# Designing a minibinder against a DUF86 domain-containing protein

The target was a DUF86 domain-containing protein from the unclassified Parcubacteria group.

Target sequence: MPLDKESIQERIGKLSQIIKLLDQYKGESEEDFLVDFTINSAAQFNLIIGIEIIVDIGSHILNELYQVRPKEYQEVITALGEQEIISKEFAVENSDMPKFRNFVIHQYEDVDMKQVHAYLQKAPNVFRKFAEYFMDLLEKQA

Starting binder: SAREVLKQLIQEFKSFLAEKGGSPEDKQFLEQLEEFFKEYGDNHPDGPIAIKNIIINLLERLRK

The predicted pose of the binder on its target:
Amino acid sequence: MPLDKESIQERIGKLSQIIKLLDQYKGESEEDFLVDFTINSAAQFNLIIGIEIIVDIGSHILNELYQVRPKEYQEVITALGEQEIISKEFAVENSDMPKFRNFVIHQYEDVDMKQVHAYLQKAPNVFRKFAEYFMDLLEKQA
Amino acid sequence: SAREVLKQLIQEFKSFLAEKGGSPEDKQFLEQLEEFFKEYGDNHPDGPIAIKNIIINLLERLRK
Repeated sequence: MPLDKESIQERIGKLSQIIKLLDQYKGESEEDFLVDFTINSAAQFNLIIGIEIIVDIGSHILNELYQVRPKEYQEVITALGEQEIISKEFAVENSDMPKFRNFVIHQYEDVDMKQVHAYLQKAPNVFRKFAEYFMDLLEKQA
Repeated sequence: SAREVLKQLIQEFKSFLAEKGGSPEDKQFLEQLEEFFKEYGDNHPDGPIAIKNIIINLLERLRK
């Protein structure tokens, strides 16, 4: 099946918008973030959506180009490293990203906004690197 | 359905902001939620559940 480059490019564009918002939100101190309910809600939302976009793009590439279909979100990141779509080091460093998404979406308890704030400090750079890897892949495809 | 519940919650947030006034950040977040709703129907079942809880918690804190 052909790789849908246009759809991937649109999703990378959305990820870029999320990165810009996360860069904005990470500027608050932990103390202010904990009580800025709109900002910490928007950060939580954009982290969840950003991770889903990365996993969706990664899963599509693995399936179409490498005939690999990971069963779990965490396996997508590991497989991207195994296929050298992202570096193996970057894959190891970020293999827990889908677990963080699941932690953040805990249905019946308040999310620990200290942990959200901590991840928010690195997430824009992490998401940006994923976007760069995916863009590089698309440039290599005919 | 989960999608209908999400739509209701976004509408509640929108109505709250129209009645009580919203910050620029509130309005920006509402726009993000409305765009998400248009793009991600039922094809992300875990996504709508997570976003529902975010809106519920935010509304509870804003209504205090």

All structures and binding effects described here were computed, not measured.

## Glutamine 28 to alanine, isoleucine 54 to valine, leucine 58 to lysine

This design's affinity probably sank far below the starting binder's, and no reliable pose emerged. In the binder's third helix, Ile54 had rested on the target's Ser41, Gln44 and Phe45, and Leu58 on its Phe37 and Ser41. Shortening one and charging the other may have undermined that packing.

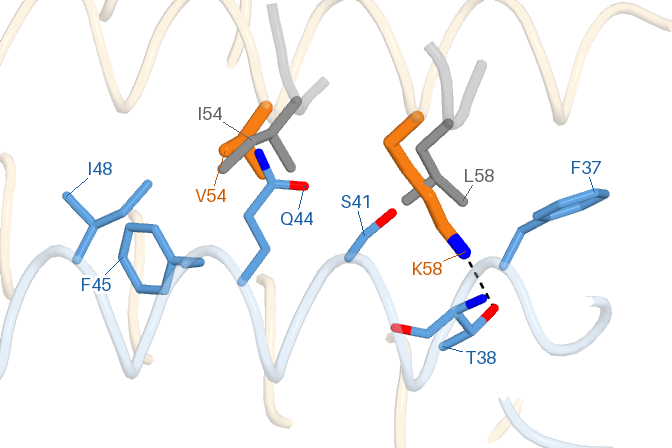
Binder replacements isoleucine 54 to valine and leucine 58 to lysine near target Phe37, Ser41 and Phe45, with old side chains gray, new ones orange and target residues blue. Here and below, any dashes link polar atoms that lie close in one sampled model; the text follows the consensus of the predictions, so the two can differ.

## Glutamine 32 to leucine, isoleucine 54 to methionine, asparagine 57 to histidine

The variant was predicted to lose much affinity and could not be placed with confidence. Gln32, in the binder's second helix, had hydrogen-bonded to the target's Tyr25 and Asn46. Leucine's side chain cannot do so, although the other replacements may also have mattered.

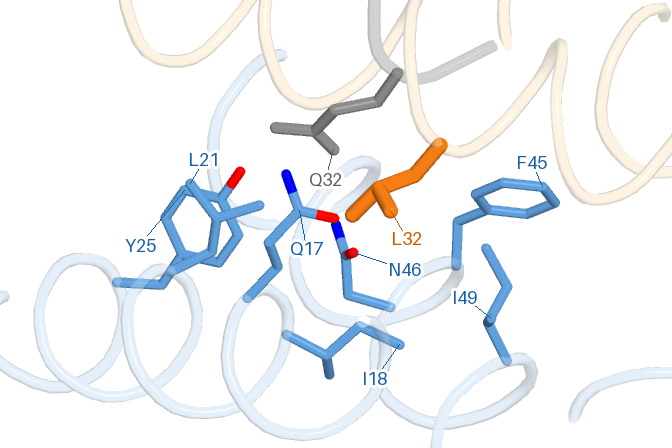
Glutamine 32 to leucine beside target Leu21, Tyr25 and Asn46.

## Aspartate 46 to glutamate, glycine 47 to leucine, isoleucine 56 to methionine

Modelled binding rose, and this design became the incumbent. Leu47 packed against the target's Glu52, where glycine had offered no side chain, and this added surface plausibly helped. The binder's Glu46 only grazed the target's Arg101, and Met56 made no lasting contact.

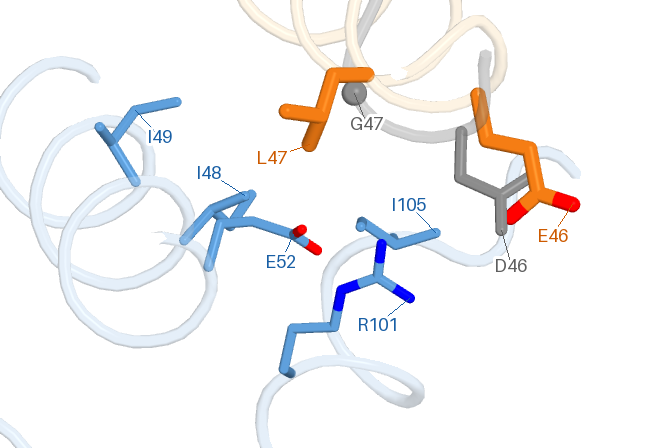
Glycine 47 to leucine and aspartate 46 to glutamate near target Glu52 and Arg101.

## Phenylalanine 29 to leucine, glutamate 35 to glutamine, asparagine 53 to aspartate, arginine 61 to methionine

Engagement likely remained steady, so the incumbent stayed. Leu29 kept the target's Ala42 and Phe45 but lost Ser41, while Asp53 gained its Tyr108 and Met61 still met its Phe37. Gains and losses may have cancelled.

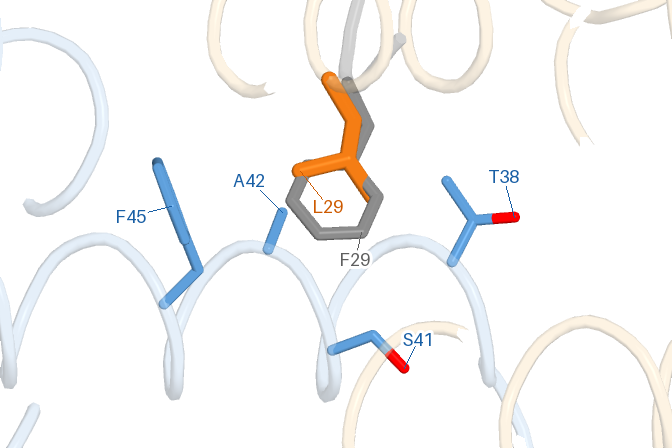
Phenylalanine 29 to leucine beside target Ser41, Ala42 and Phe45.

## Glutamine 28 to phenylalanine, histidine 44 to leucine, isoleucine 54 to threonine, leucine 58 to phenylalanine

Affinity probably fell far below the incumbent's, with no dependable pose. Binder residues 28 and 44 had been marginal contacts, so suspicion fell on the smaller, polar Thr54 and the bulkier Phe58.

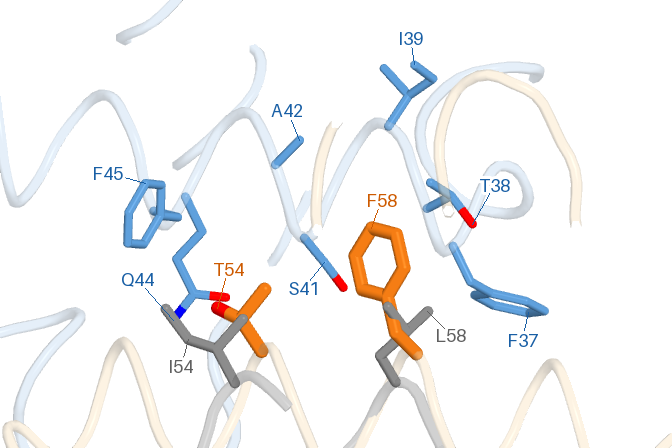
Isoleucine 54 to threonine and leucine 58 to phenylalanine, overlaid on the earlier pose near target Phe37, Ser41 and Phe45.

## Glutamate 25 to alanine, lysine 52 to alanine, arginine 61 to lysine, lysine 64 to glutamine

The binder gained predicted affinity, and this design became the incumbent. Ala25 largely withdrew from the target's Ile39, Lys61 retained its Phe37, and the unchanged binder residue Asn53 settled against its Tyr108. Ala52 and Gln64 lay off the interface. These contacts did not clearly explain the gain.

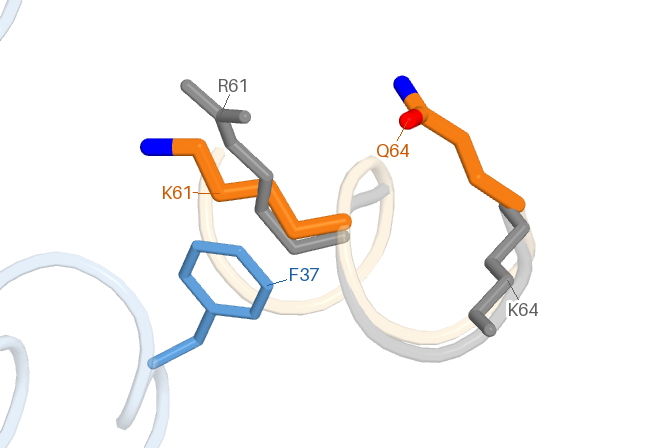
Arginine 61 to lysine and lysine 64 to glutamine, with target Phe37.

## Lysine 7 to arginine, phenylalanine 16 to tyrosine, lysine 38 to arginine

Modelled binding held steady, and the incumbent was kept. All three replacements were conservative and made no lasting target contact, although the binder's Gln32 lost its hydrogen bond to the target's Tyr25.

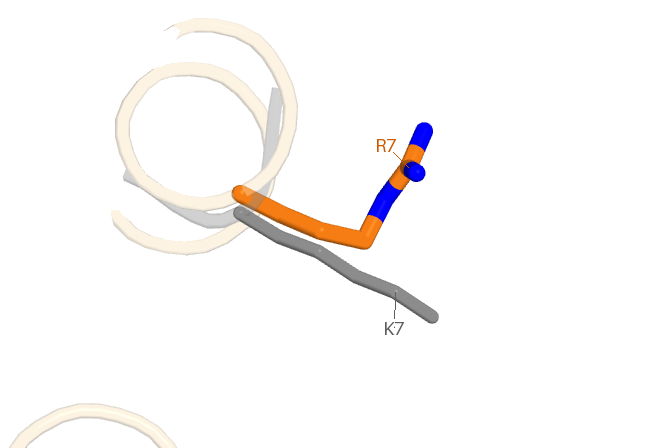
Lysine 7 to arginine, with no target residue close enough to draw.

## Glutamine 32 to proline, alanine 50 to proline, asparagine 57 to valine, lysine 61 to arginine

Engagement likely faded sharply, leaving the pose uncertain. Proline lacks the backbone amide hydrogen that a helix needs, so both of the binder's contact helices may have been distorted.

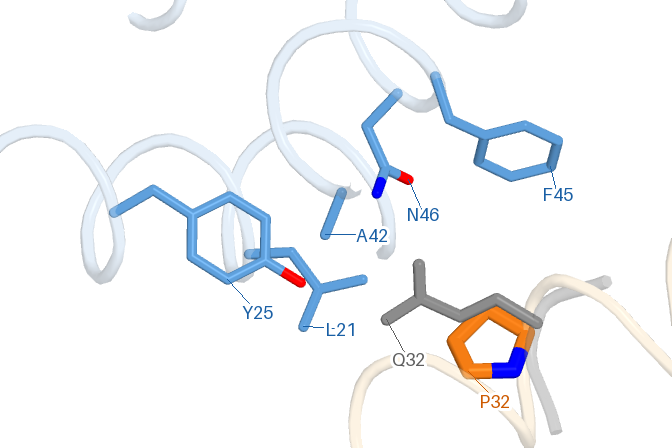
Glutamine 32 to proline, overlaid on the earlier pose beside target Tyr25 and Asn46.

## Glutamate 39 to arginine, alanine 50 to phenylalanine, leucine 58 to phenylalanine, lysine 61 to leucine

Affinity probably dropped far below the incumbent's. Arg39 traded a salt bridge with the target's Lys14 for one with its Glu10. Phe50 reached beyond the target's Ile105 to Gln44, Ile48 and Val104, while Phe58 and Leu61 kept their partners. The wider contact may have reflected crowding.

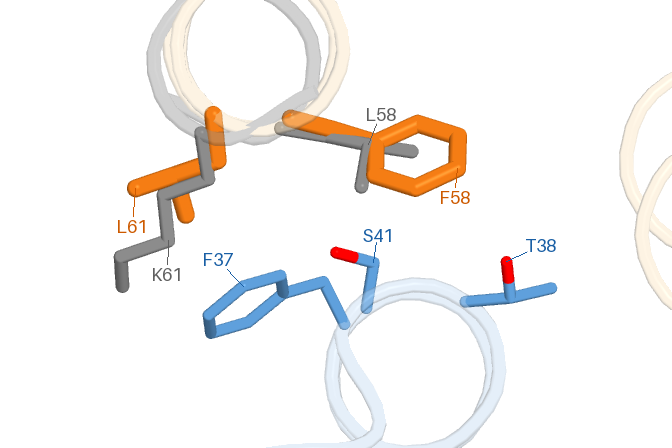
Leucine 58 to phenylalanine and lysine 61 to leucine near target Phe37, Thr38 and Ser41.

## Proline 24 to lysine, aspartate 42 to glutamate, alanine 50 to glycine

The variant kept its predicted affinity without displacing the incumbent. Gly50 only brushed the target's Ile105, and packing on its Tyr108 and Phe45 loosened, while the other replacements lay off the interface. Alanine's methyl group thus seemed dispensable.

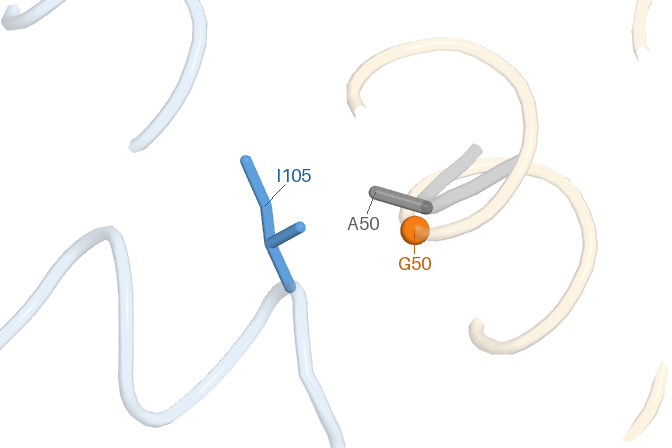
Alanine 50 to glycine beside target Ile105.

## Alanine 25 to glutamate, leucine 33 to phenylalanine, leucine 58 to phenylalanine, lysine 61 to glutamate

Modelled binding dropped. Glu25 regained the target's Ile39, and residues 58 and 61 kept their partners, but Phe33 scarcely reached the target's Phe45. The binder's Ile54 also left that ring and Glu39 lost its salt bridge, suggesting a shifted fit.

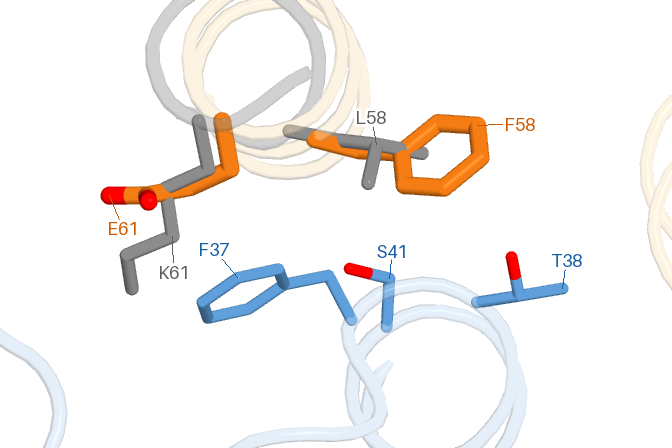
Leucine 58 to phenylalanine and lysine 61 to glutamate near target Phe37, Thr38 and Ser41.

## Isoleucine 51 to leucine, leucine 58 to phenylalanine, leucine 62 to tyrosine

Engagement likely weakened greatly. Leu51 stayed on the target's Phe45 and Tyr62 hydrogen-bonded to its Thr38, but Phe58 lost its Ser41. The binder's Ile54 again parted from Phe45, perhaps because the larger rings displaced the third helix.

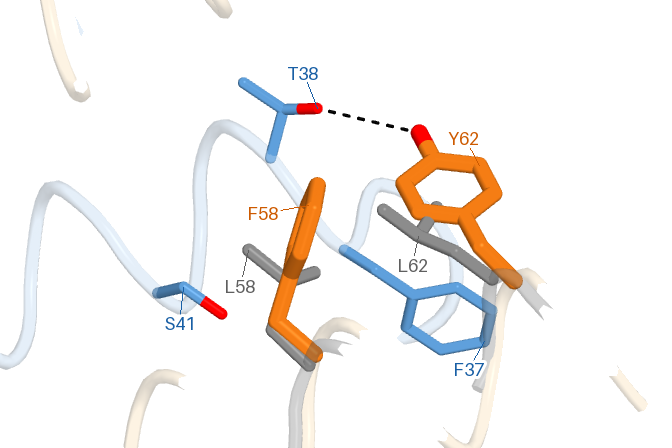
Leucine 58 to phenylalanine and leucine 62 to tyrosine near target Phe37, Thr38 and Ser41.

## Glutamate 46 to tyrosine, leucine 47 to alanine, isoleucine 54 to aspartate

Affinity probably ended far below the incumbent's. Tyr46 forfeited the salt bridge that Glu46 had by now formed with the target's Arg101, and Ala47 barely reached its Glu52. Asp54 gave up isoleucine's packing, plausibly because a carboxylate is costly to bury.

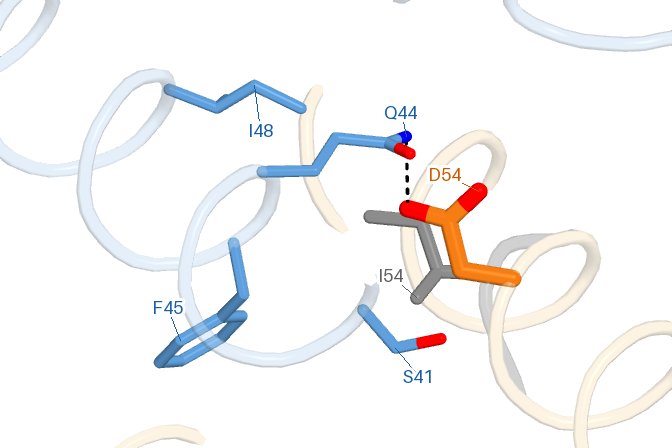
Isoleucine 54 to aspartate near target Gln44, Phe45 and Ile48.

## Leucine 33 to phenylalanine, glutamate 39 to glutamine, asparagine 53 to tyrosine, isoleucine 54 to threonine

The binder was predicted to lose much of its affinity. Phe33 and Thr54 both ceased packing on the target's Phe45, and Gln39 reduced the salt bridge with its Lys14 to a hydrogen bond. New contacts, from Thr54 to the target's Gln44 and Tyr53 to its Glu109, apparently did not compensate.

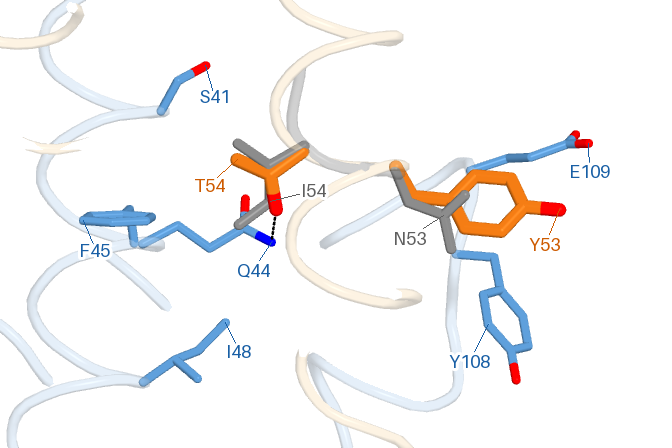
Isoleucine 54 to threonine and asparagine 53 to tyrosine near target Gln44, Phe45, Tyr108 and Glu109.

## Glutamine 32 to tyrosine, glutamate 46 to arginine, alanine 50 to isoleucine, leucine 58 to serine

Modelled binding fell steeply, and no trustworthy pose remained. The binder lost Gln32's amide and Leu58's hydrophobic bulk, and gained a positive charge where it had faced the target's Arg101. Any of these could have contributed.

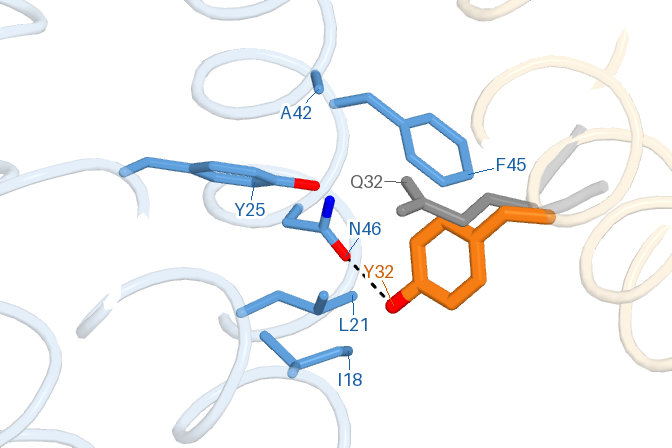
Glutamine 32 to tyrosine beside target Leu21, Tyr25 and Asn46.

## Phenylalanine 29 to asparagine, glutamine 32 to asparagine, glutamate 35 to aspartate, phenylalanine 36 to leucine

Engagement likely faded severely, and placement was unreliable. All four replacements shortened side chains on the binder's second helix. Two removed rings that had packed on the target's Phe45, while the others may have left its Tyr25, Asn46 and Lys14 out of reach.

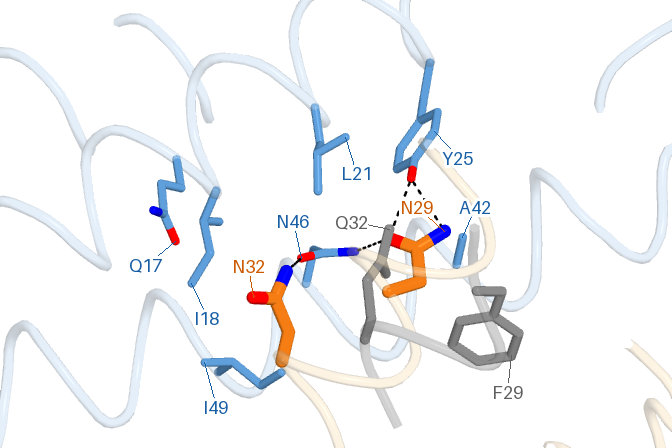
Phenylalanine 29 to asparagine and glutamine 32 to asparagine near target Tyr25, Ala42 and Asn46.

## Alanine 25 to asparagine, glutamate 46 to glutamine, isoleucine 54 to leucine

Affinity probably stayed level with the incumbent's, which was retained. Leu54 preserved isoleucine's contacts with the target's Ser41, Gln44 and Phase45-side surface, consistent with its matching size and hydrophobicity. Gln46 lost the salt bridge to the target's Arg101, while Asn25 packed on its Ile39.

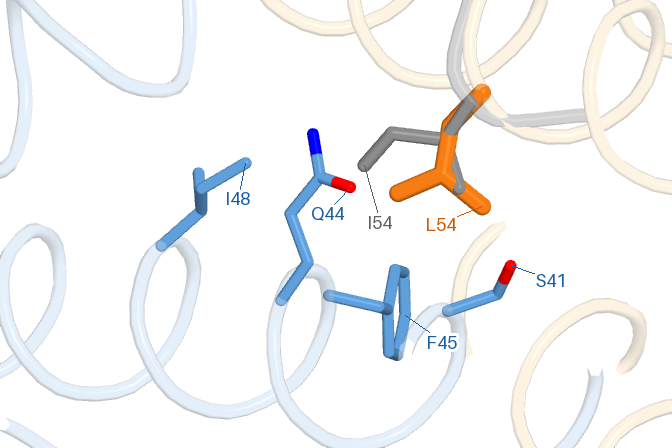
Isoleucine 54 to leucine beside target Ser41, Gln44 and Phe45.

## Leucine 33 to phenylalanine, leucine 58 to isoleucine, lysine 61 to alanine

The variant suffered a large predicted loss of affinity and had no credible pose. Ile58 and Ala61 altered the two side chains covering the target's Phe37, while Phe33 had previously sat poorly against its Phe45. Their effects could not be separated.

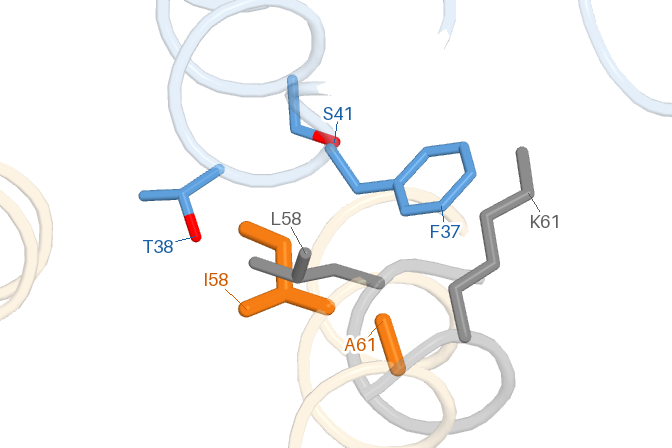
Leucine 58 to isoleucine and lysine 61 to alanine near target Phe37, Thr38 and Ser41.

## The final design and the target's preferences

The best design carried Ala25, Glu46, Leu47, Ala52, Met56, Lys61 and Gln64. It was predicted to bind better than the starting binder, with a confidently modelled interface.

Final binder: SAREVLKQLIQEFKSFLAEKGGSPADKQFLEQLEEFFKEYGDNHPELPIAIANIIMNLLEKLRQ

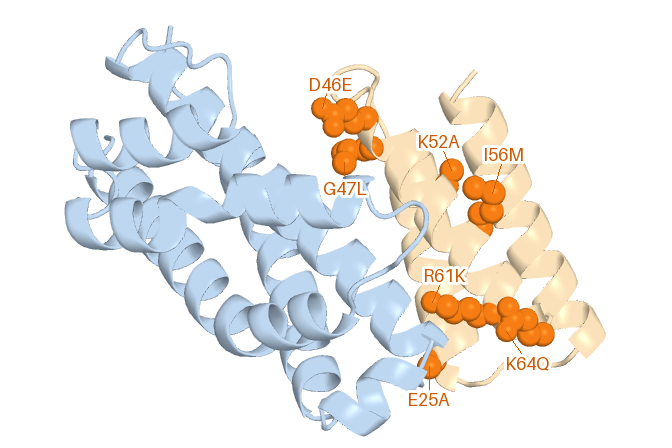
The final complex, with the target pale blue, the binder pale orange and side chains differing from the start as orange spheres.

The predictions favored hydrophobic side chains around the target's Phe45, supplied by the binder's Phe29, Leu33, Phe36, Ile51 and Ile54. Leucine was tolerated at 29 and 54. They also favored Leu58 against the target's Phe37, Thr38 and Ser41, Leu47 against its Glu52, and a small residue at 50 facing its Ile105.

Among polar contacts, they favored keeping Gln32 beside the target's Tyr25 and Asn46, and glutamates at 35 and 39 near its Lys14. The salt bridge from Glu46 to the target's Arg101 appeared less essential.

Since replacements always came in groups, each position's role remains an inference. The predictions nevertheless disfavored prolines within the contact helices, polar residues at 54, phenylalanine at 33, bulk at 50, and every replacement tried at 32 or 58.